# Side-chain changes in a minibinder against a Burkholderia short-chain dehydrogenase

The target was a short-chain dehydrogenase from Burkholderia, possibly just one domain of the enzyme. Its site combined a largely hydrophobic helical face, a neighbouring strand and charged loops.

Target sequence: MNDQSPVWFISGASSGLGRALADAVLERGRRAVVTARRPDSLSDLTGRYGERALASPLDVTDPASIASAVEQARSRFGAIDVLVNGAGCGYLAAI

Starting binder, 82 residues: SAEYVEINIVVPKRKDDDDPEATEKIIEEIKEILLDVLGLDEEDLGKRAENVKIEIVEFDDSLELVLNIFSMPKDILKKILK

A model of the two together, with the target as the first chain:
Amino acid sequence: MNDQSPVWFISGASSGLGRALADAVLERGRRAVVTARRPDSLSDLTGRYGERALASPLDVTDPASIASAVEQARSRFGAIDVLVNGAGCGYLAAI
Amino acid sequence: SAEYVEINIVVPKRKDDDDPEATEKIIEEIKEILLDVLGLDEEDLGKRAENVKIEIVEFDDSLELVLNIFSMPKDILKKILK
Repeated sequence: MNDQSPVWFISGASSGLGRALADAVLERGRRAVVTARRPDSLSDLTGRYGERALASPLDVTDPASIASAVEQARSRFGAIDVLVNGAGCGYLAAI
Repeated sequence: SAEYVEINIVVPKRKDDDDPEATEKIIEEIKEILLDVLGLDEEDLGKRAENVKIEIVEFDDSLELVLNIFSMPKDILKKILK
């Protein structure tokens, strides 16, 4: 049996509702890319949830940073199915 | 101006799958997770919770679930932010 659950991409995952959503998604056994400008704050999530969590730095003002985070997400999990804009970052429709 | 929180969640439509039911299942799971995170239950949504509004907006290639929280009470924020 393969885990084909939706892959979540959560911007602004270091604090507030973005962090609470990341915790809830990962606790339910889902796969998630969690992002923040400074990913040090995400190390407890990746330590706790292992391979189901991918931490990526994300600077929403930098198109190269956005492209890099999206590429890492697709390389690790193959898809992005649910996109959470939790940091007031720009629209990521190009995914 | 007004203190509120807005979260936008985008779900691309699935065209090469059994797609209407798959998308609906994802939307239902998103709602369940949002309720859990906010400390609300299904009865709260049925009673039009004053501080919380969830809207679904359909576009050609995606669905967008928009969560708006208006003037959130401090007690609720403490539960969310642990």

All structures and binding effects here were computed and would need confirming by experiment. Each variant was built on, and compared with, the best design so far, called the reference.

## Ile9 to Leu, Ser62 to Gln, Ile69 to Leu

Binder Ile9 rested on target Val84, Ile69 grazed target Leu17, and Ser62 had no steady partner. Predicted affinity decreased. Leu9 added target Trp8 and Val82, and Gln62 hydrogen-bonded to the target's Ala93 backbone. Binder Leu81 reached target Leu17, but positions 5 and 69 left it, so the contacts gave no clear explanation.

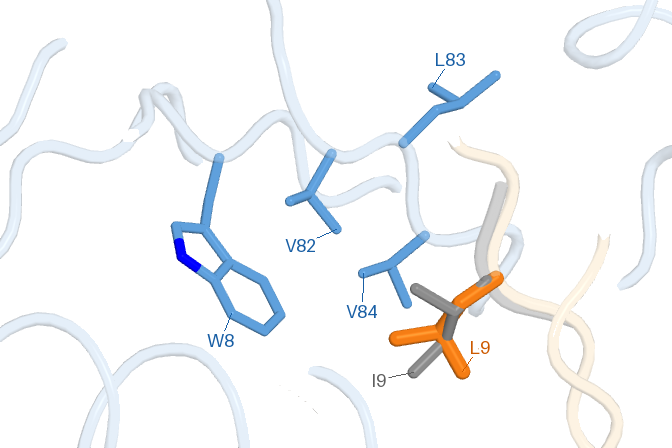
Ile9 to Leu beside target Trp8, Val82 and Val84, with the old side chain gray, the new one orange and target residues blue. Here and below, any dashes link polar atoms that lie close in one sampled model; the text counts only contacts that most of the models share.

## Glu6 to Gln, Pro12 to Arg

Glu6 had no lasting contact, and Pro12 brushed target Ile80 and Asp81. Predicted affinity was essentially unchanged. Arg12 hydrogen-bonded to both backbones and formed a salt bridge with that aspartate, perhaps offset by lost packing on target Val82 and Gly16.

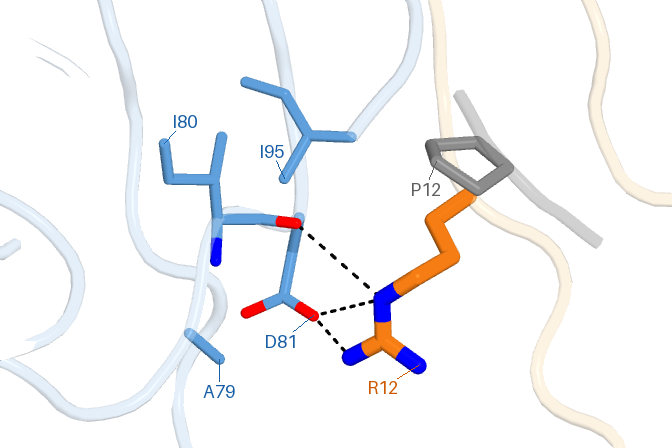
Pro12 to Arg near target Ile80 and Asp81.

## Glu32 to Trp, Leu34 to Asp, Ser62 to Asp

In the binder's first helix, Glu32 paired with target Arg28 and Leu34 lay against target Leu21; Ser62 was free. Predicted affinity was far lower. No reliable binding arrangement emerged, plausibly because a salt bridge was removed while a charge was placed against a hydrophobic surface.

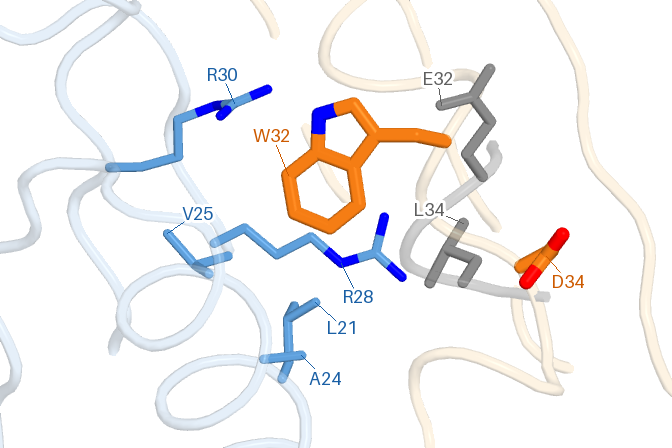
Glu32 to Trp and Leu34 to Asp, with target Leu21 and Arg28.

## Val10 to Ile, Ile27 to Val

Val10 shared a backbone hydrogen bond with target Leu83, while Ile27 had no regular partner. Predicted affinity held steady. Ile10 kept the bond and added packing on target Leu83 and Ala93, apparently to little effect.

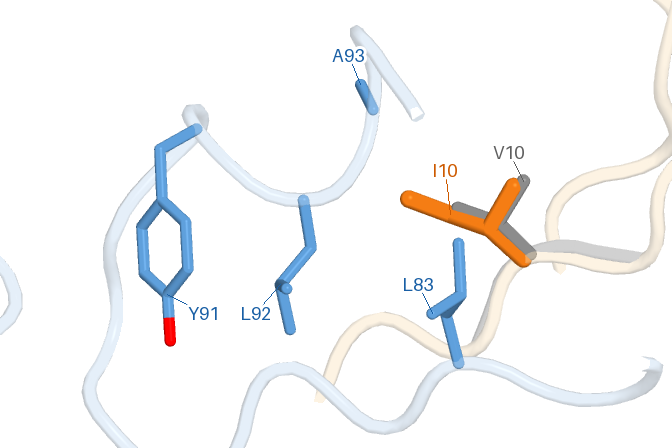
Val10 to Ile beside target Leu83 and Ala93.

## Arg14 to Lys, Leu81 to Asn

Loop residue Arg14 formed a salt bridge with target Asp81, and binder Leu81, in the third helix, touched target Gly16. Predicted affinity increased, and this variant became the reference. Lys14 preserved the bridge, Asn81 made no steady contact, and binder Val5 loosened from target Leu17. The contacts did not explain the gain.

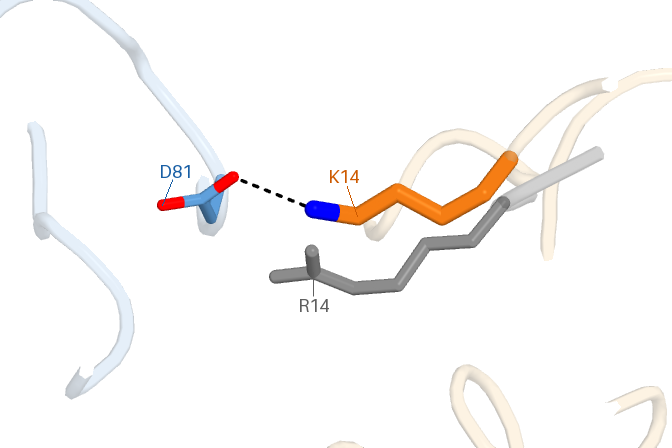
Arg14 to Lys opposite target Asp81.

## Pro12 to Val, Leu34 to Phe

Pro12 skimmed target Asp81, and Leu34 contacted target Leu21. This pair gave lower predicted affinity. Val12, with the backbone NH that proline lacks, hydrogen-bonded to that aspartate's backbone, and Phe34 spanned target Leu17 and Leu21. The binder shifted, however, possibly to accommodate the ring.

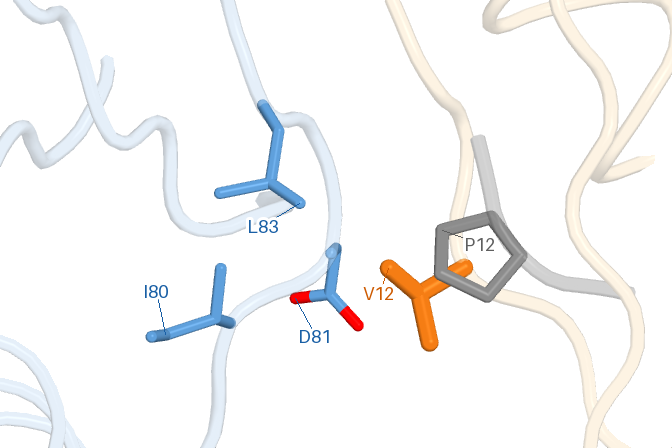
Pro12 to Val near target Asp81 and Leu83.

## Ile7 to Val, Val37 to Trp, Ile80 to His

All three binder residues met the target's helical face: Ile7 at Leu17, Val37 at Ala20 and Leu21, and Ile80 at Gly16 and Leu17. Predicted affinity decreased sharply. The binder moved, with Val7 staying on target Leu17 and Val5 joining it. Trp37 traded target Leu21 for Leu17, and His80 lost contact. Bulk and polarity probably suited this face poorly.

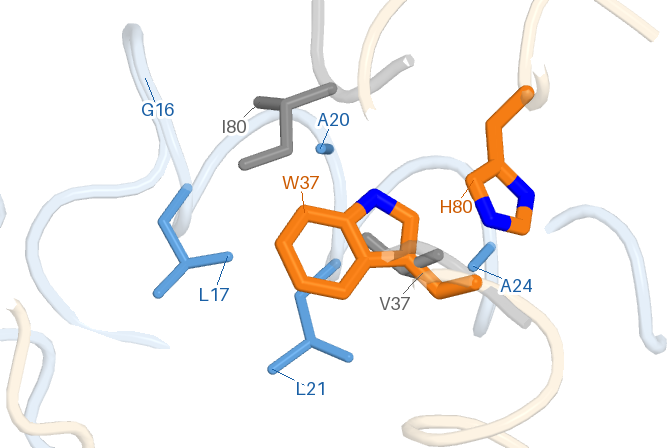
Val37 to Trp and Ile80 to His, with target Gly16, Leu17, Ala20 and Leu21.

## Val5 to Ile, Leu67 to Phe

Both binder strand residues only grazed target Leu17. The variant's predicted affinity was lower. Neither larger side chain held a contact, so the added volume may have disturbed the binder's own packing.

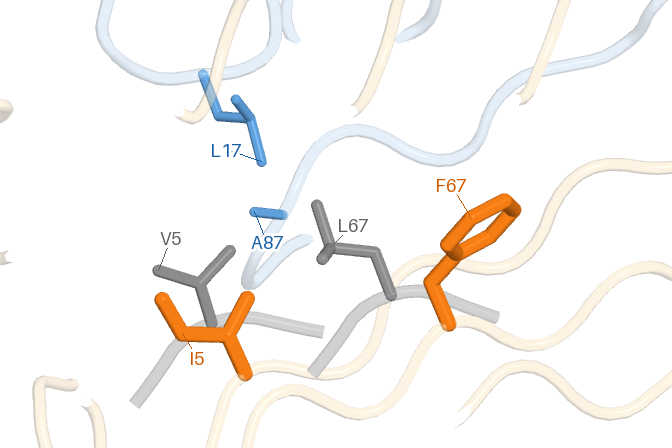
Val5 to Ile and Leu67 to Phe near target Leu17 and Ala87.

## Pro12 to Ala, Leu67 to Lys

Pro12 lightly touched target Asp81, as Leu67 did target Leu17. Predicted affinity decreased. The binder repositioned, with Ala12 bonding to that aspartate's backbone and Lys67 meeting target Val70. New contacts, including a salt bridge from binder Asp61 to target Arg74, apparently failed to replace the lost Lys14 bridge and packing on target Pro6 and Leu21.

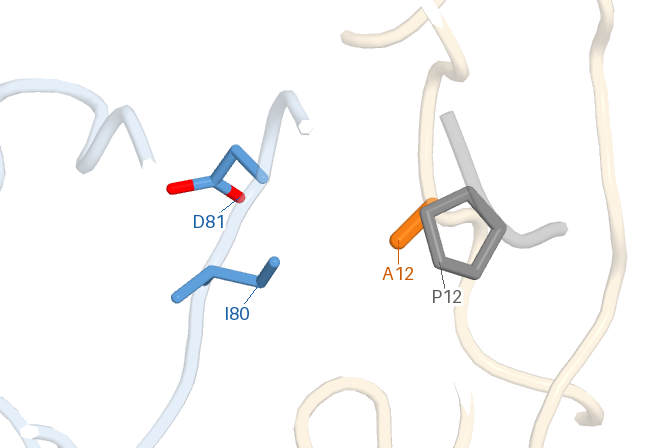
Pro12 to Ala beside target Ile80 and Asp81.

## Glu6 to Gln, Ile7 to Leu, Ile30 to Val

Glu6 brushed target Asn85 and Gly86, Ile7 lay on target Leu17, and Ile30 sat against target Trp8 and Val82. Predicted affinity was higher, making this the new reference. Leu7 now reached target Val84 as well as Leu17, Val30 kept both partners, and Gln6 merely grazed target Gly88. Leucine linking the target's helix and strand was a plausible cause, though it was never tested alone.

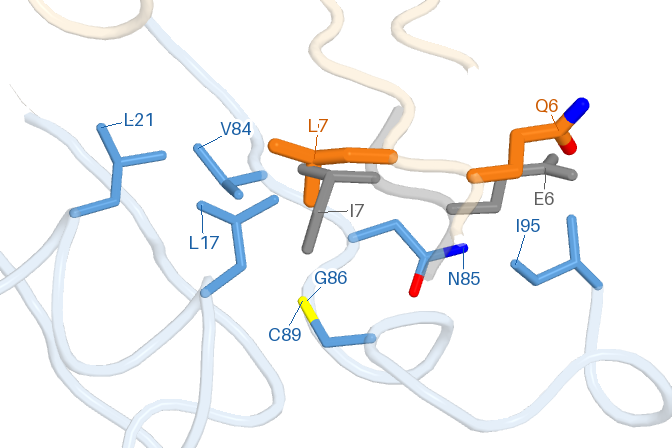
Ile7 to Leu and Glu6 to Gln, with target Leu17, Val84 and Asn85.

## Tyr4 to Phe, Lys14 to Leu

Tyr4 leaned on target Leu92, and Lys14 paired with target Asp81. Together the changes gave lower predicted affinity. Both contacts vanished, and leucine's inability to complement the aspartate's charge probably contributed.

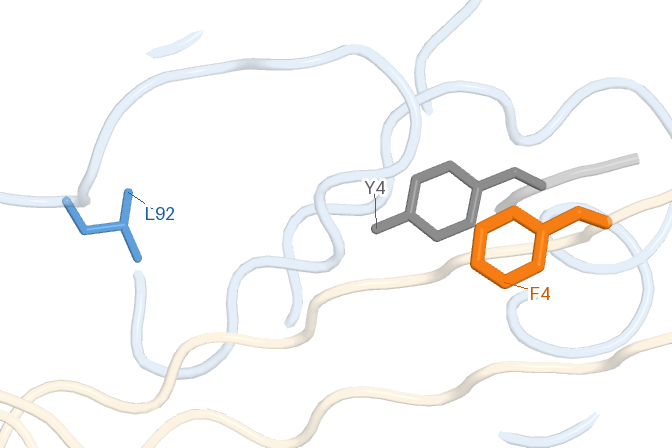
Tyr4 to Phe near target Leu92.

## Lys14 to Arg, Ile80 to Ala

Lys14 bridged to target Asp81, while binder Ile80 covered target Gly16 and Leu17. Predicted affinity decreased. Arg14 retained the bridge, but Ala80 seemed too short to reach the helix. That was a likely cause, although arginine had also been present in the earlier, lower-ranked reference.

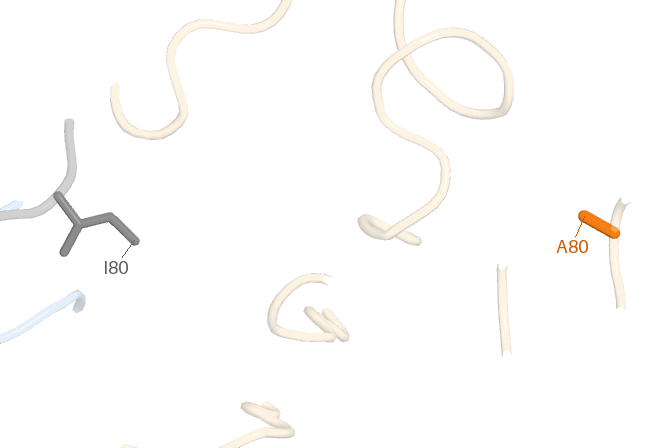
Ile80 to Ala, with the old binder overlaid on the new pose and no target residue close enough to draw.

## Val10 to His, Pro12 to Arg

Val10 bonded to and packed against target Leu83, and Pro12 skimmed target Asp81 and Leu83. There was no appreciable change in predicted affinity. His10 kept those interactions and added target Ala93. Arg12 bonded to the backbones of target Ile80 and Asp81 but approached target Arg74, where repulsion may have cancelled any benefit.

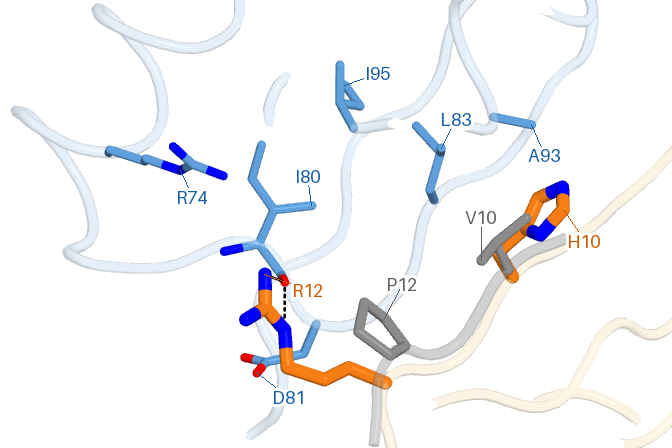
Val10 to His and Pro12 to Arg, with target Arg74, Asp81, Leu83 and Ala93.

## Tyr4 to Ile, Val10 to Thr, Lys47 to Glu

Tyr4 contacted target Leu92 and Val10 held target Leu83; Lys47, in the second helix, had no steady partner. Predicted affinity came out lower. Thr10 behaved like valine, Ile4 lost its contact and Glu47 made none. The lost packing or the charge reversal could have contributed.

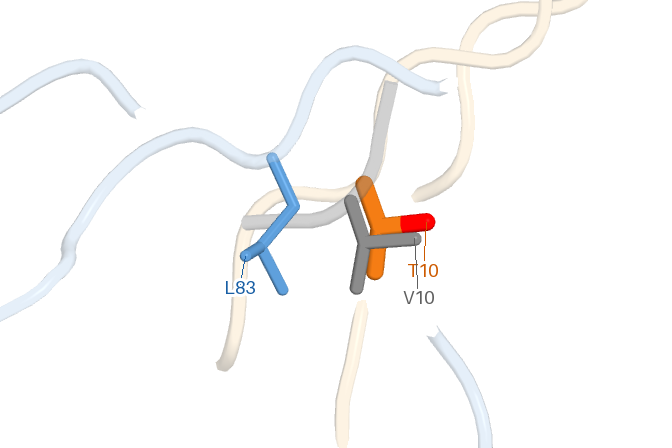
Val10 to Thr beside target Leu83.

## Asn8 to Gln, Asn81 to Trp

Asn8 paired backbone to backbone with target Asn85, while binder Asn81 had no stable contact. Predicted affinity decreased. Gln8 added a hydrogen bond to target Asn85, but Trp81 found no partner and binder Ile80 left target Gly16 and Leu17. The bulky tryptophan may have dislodged its neighbour.

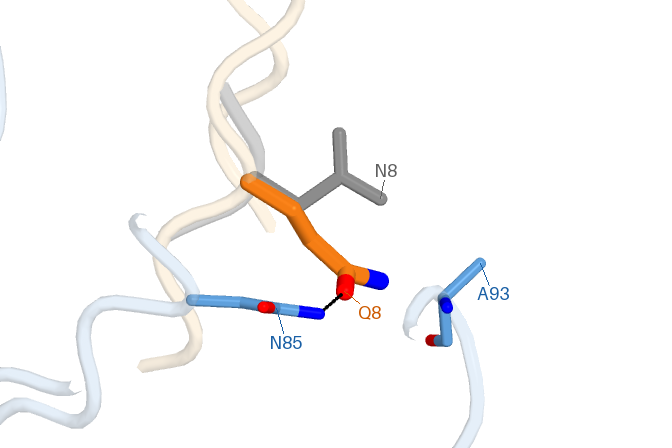
Asn8 to Gln near target Asn85 and Ala93.

## Tyr4 to Trp, Val10 to Thr, Leu34 to Asn

Tyr4 rested on target Leu92 and Val10 on target Leu83, while Leu34 now only grazed target Leu17. Predicted affinity stayed about level. Thr10 preserved its interactions and Asn34 brushed target Leu21. Trp4 lost its contact and binder Asp36 its bridge to target Arg28, suggesting that neither interaction was indispensable.

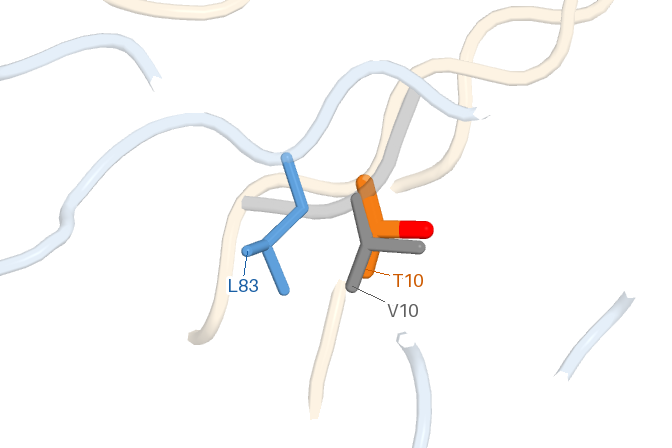
Val10 to Thr against target Leu83.

## Asn8 to Leu, Val11 to Gln, Ile26 to Met

Asn8 bonded to the backbone of target Asn85, Val11 grazed target Asp81, and Ile26 sat on target Pro6. Predicted affinity was much lower. Met26 kept its partner and Gln11 had none, but the strand pairing slipped by two residues: binder Gln6, Leu8 and Val10 now bonded to target Asn85, Leu83 and Asp81, respectively. Binder Leu7 lost target Leu17 and Ile9 lost target Val84, which probably explained much of the decrease.

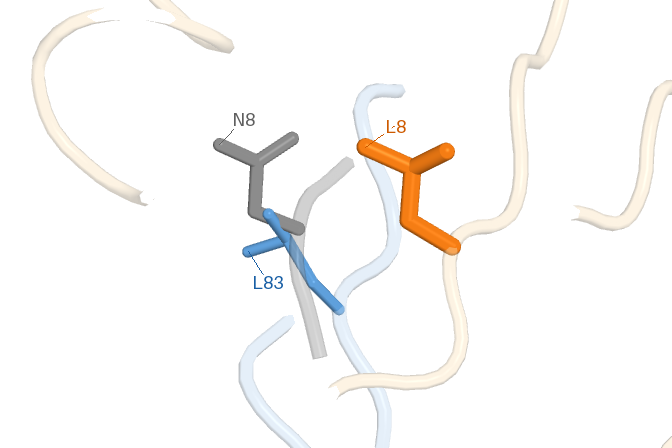
Asn8 to Leu near target Leu83, with the old binder overlaid on the new pose.

## The best design and what this target wants

The best design carried Glu6 to Gln, Ile7 to Leu, Arg14 to Lys, Ile30 to Val and Leu81 to Asn. Its predicted affinity was far higher than the starting binder's, and its interface was modelled with confidence.

Final sequence: SAEYVQLNIVVPKKKDDDDPEATEKIIEEVKEILLDVLGLDEEDLGKRAENVKIEIVEFDDSLELVLNIFSMPKDILKKINK

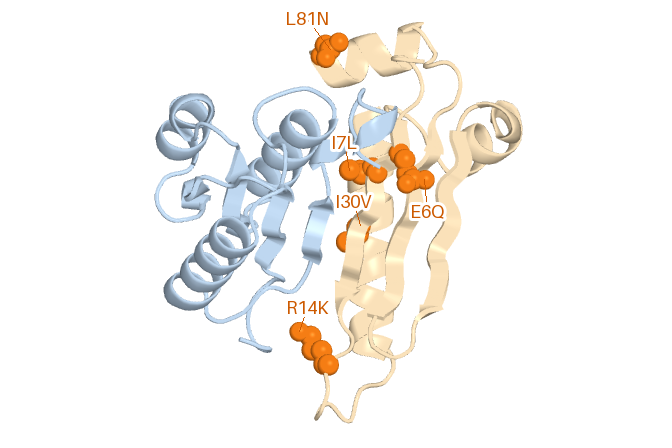
The whole final complex, with the target pale blue, the binder pale orange and side chains differing from the start as orange spheres.

The predictions favored a binder strand held in register, with Asn8 and Val10 pairing to the backbones of target Asn85 and Leu83. Position 10 tolerated several side chains, as expected for a backbone interaction. Alongside, binder Leu7 covered target Leu17 and Val84, and Ile9 also met that valine.

They also favored medium-sized aliphatic residues on the binder's helices: Ile26 on target Pro6, Val30 on target Trp8 and Val82, Ile33 on target Trp8, Val25 and Arg28, Val37 on target Ala20 and Leu21, and Ile80 on target Gly16 and Leu17. At the rim, binder Lys14, Glu29 and Asp36 complemented target Asp81, Arg30 and Arg28, respectively, while the contact from Tyr4 to target Leu92 appeared less essential.

Although changes were always tested in groups, the predictions argued against large aromatics at binder positions 32, 34, 37, 67 and 81, new charges facing the hydrophobic helix, a small or polar residue at 80, and losing the positive charge at 14. Above all, they favored preserving strand register and hydrophobic packing over collecting extra hydrogen bonds.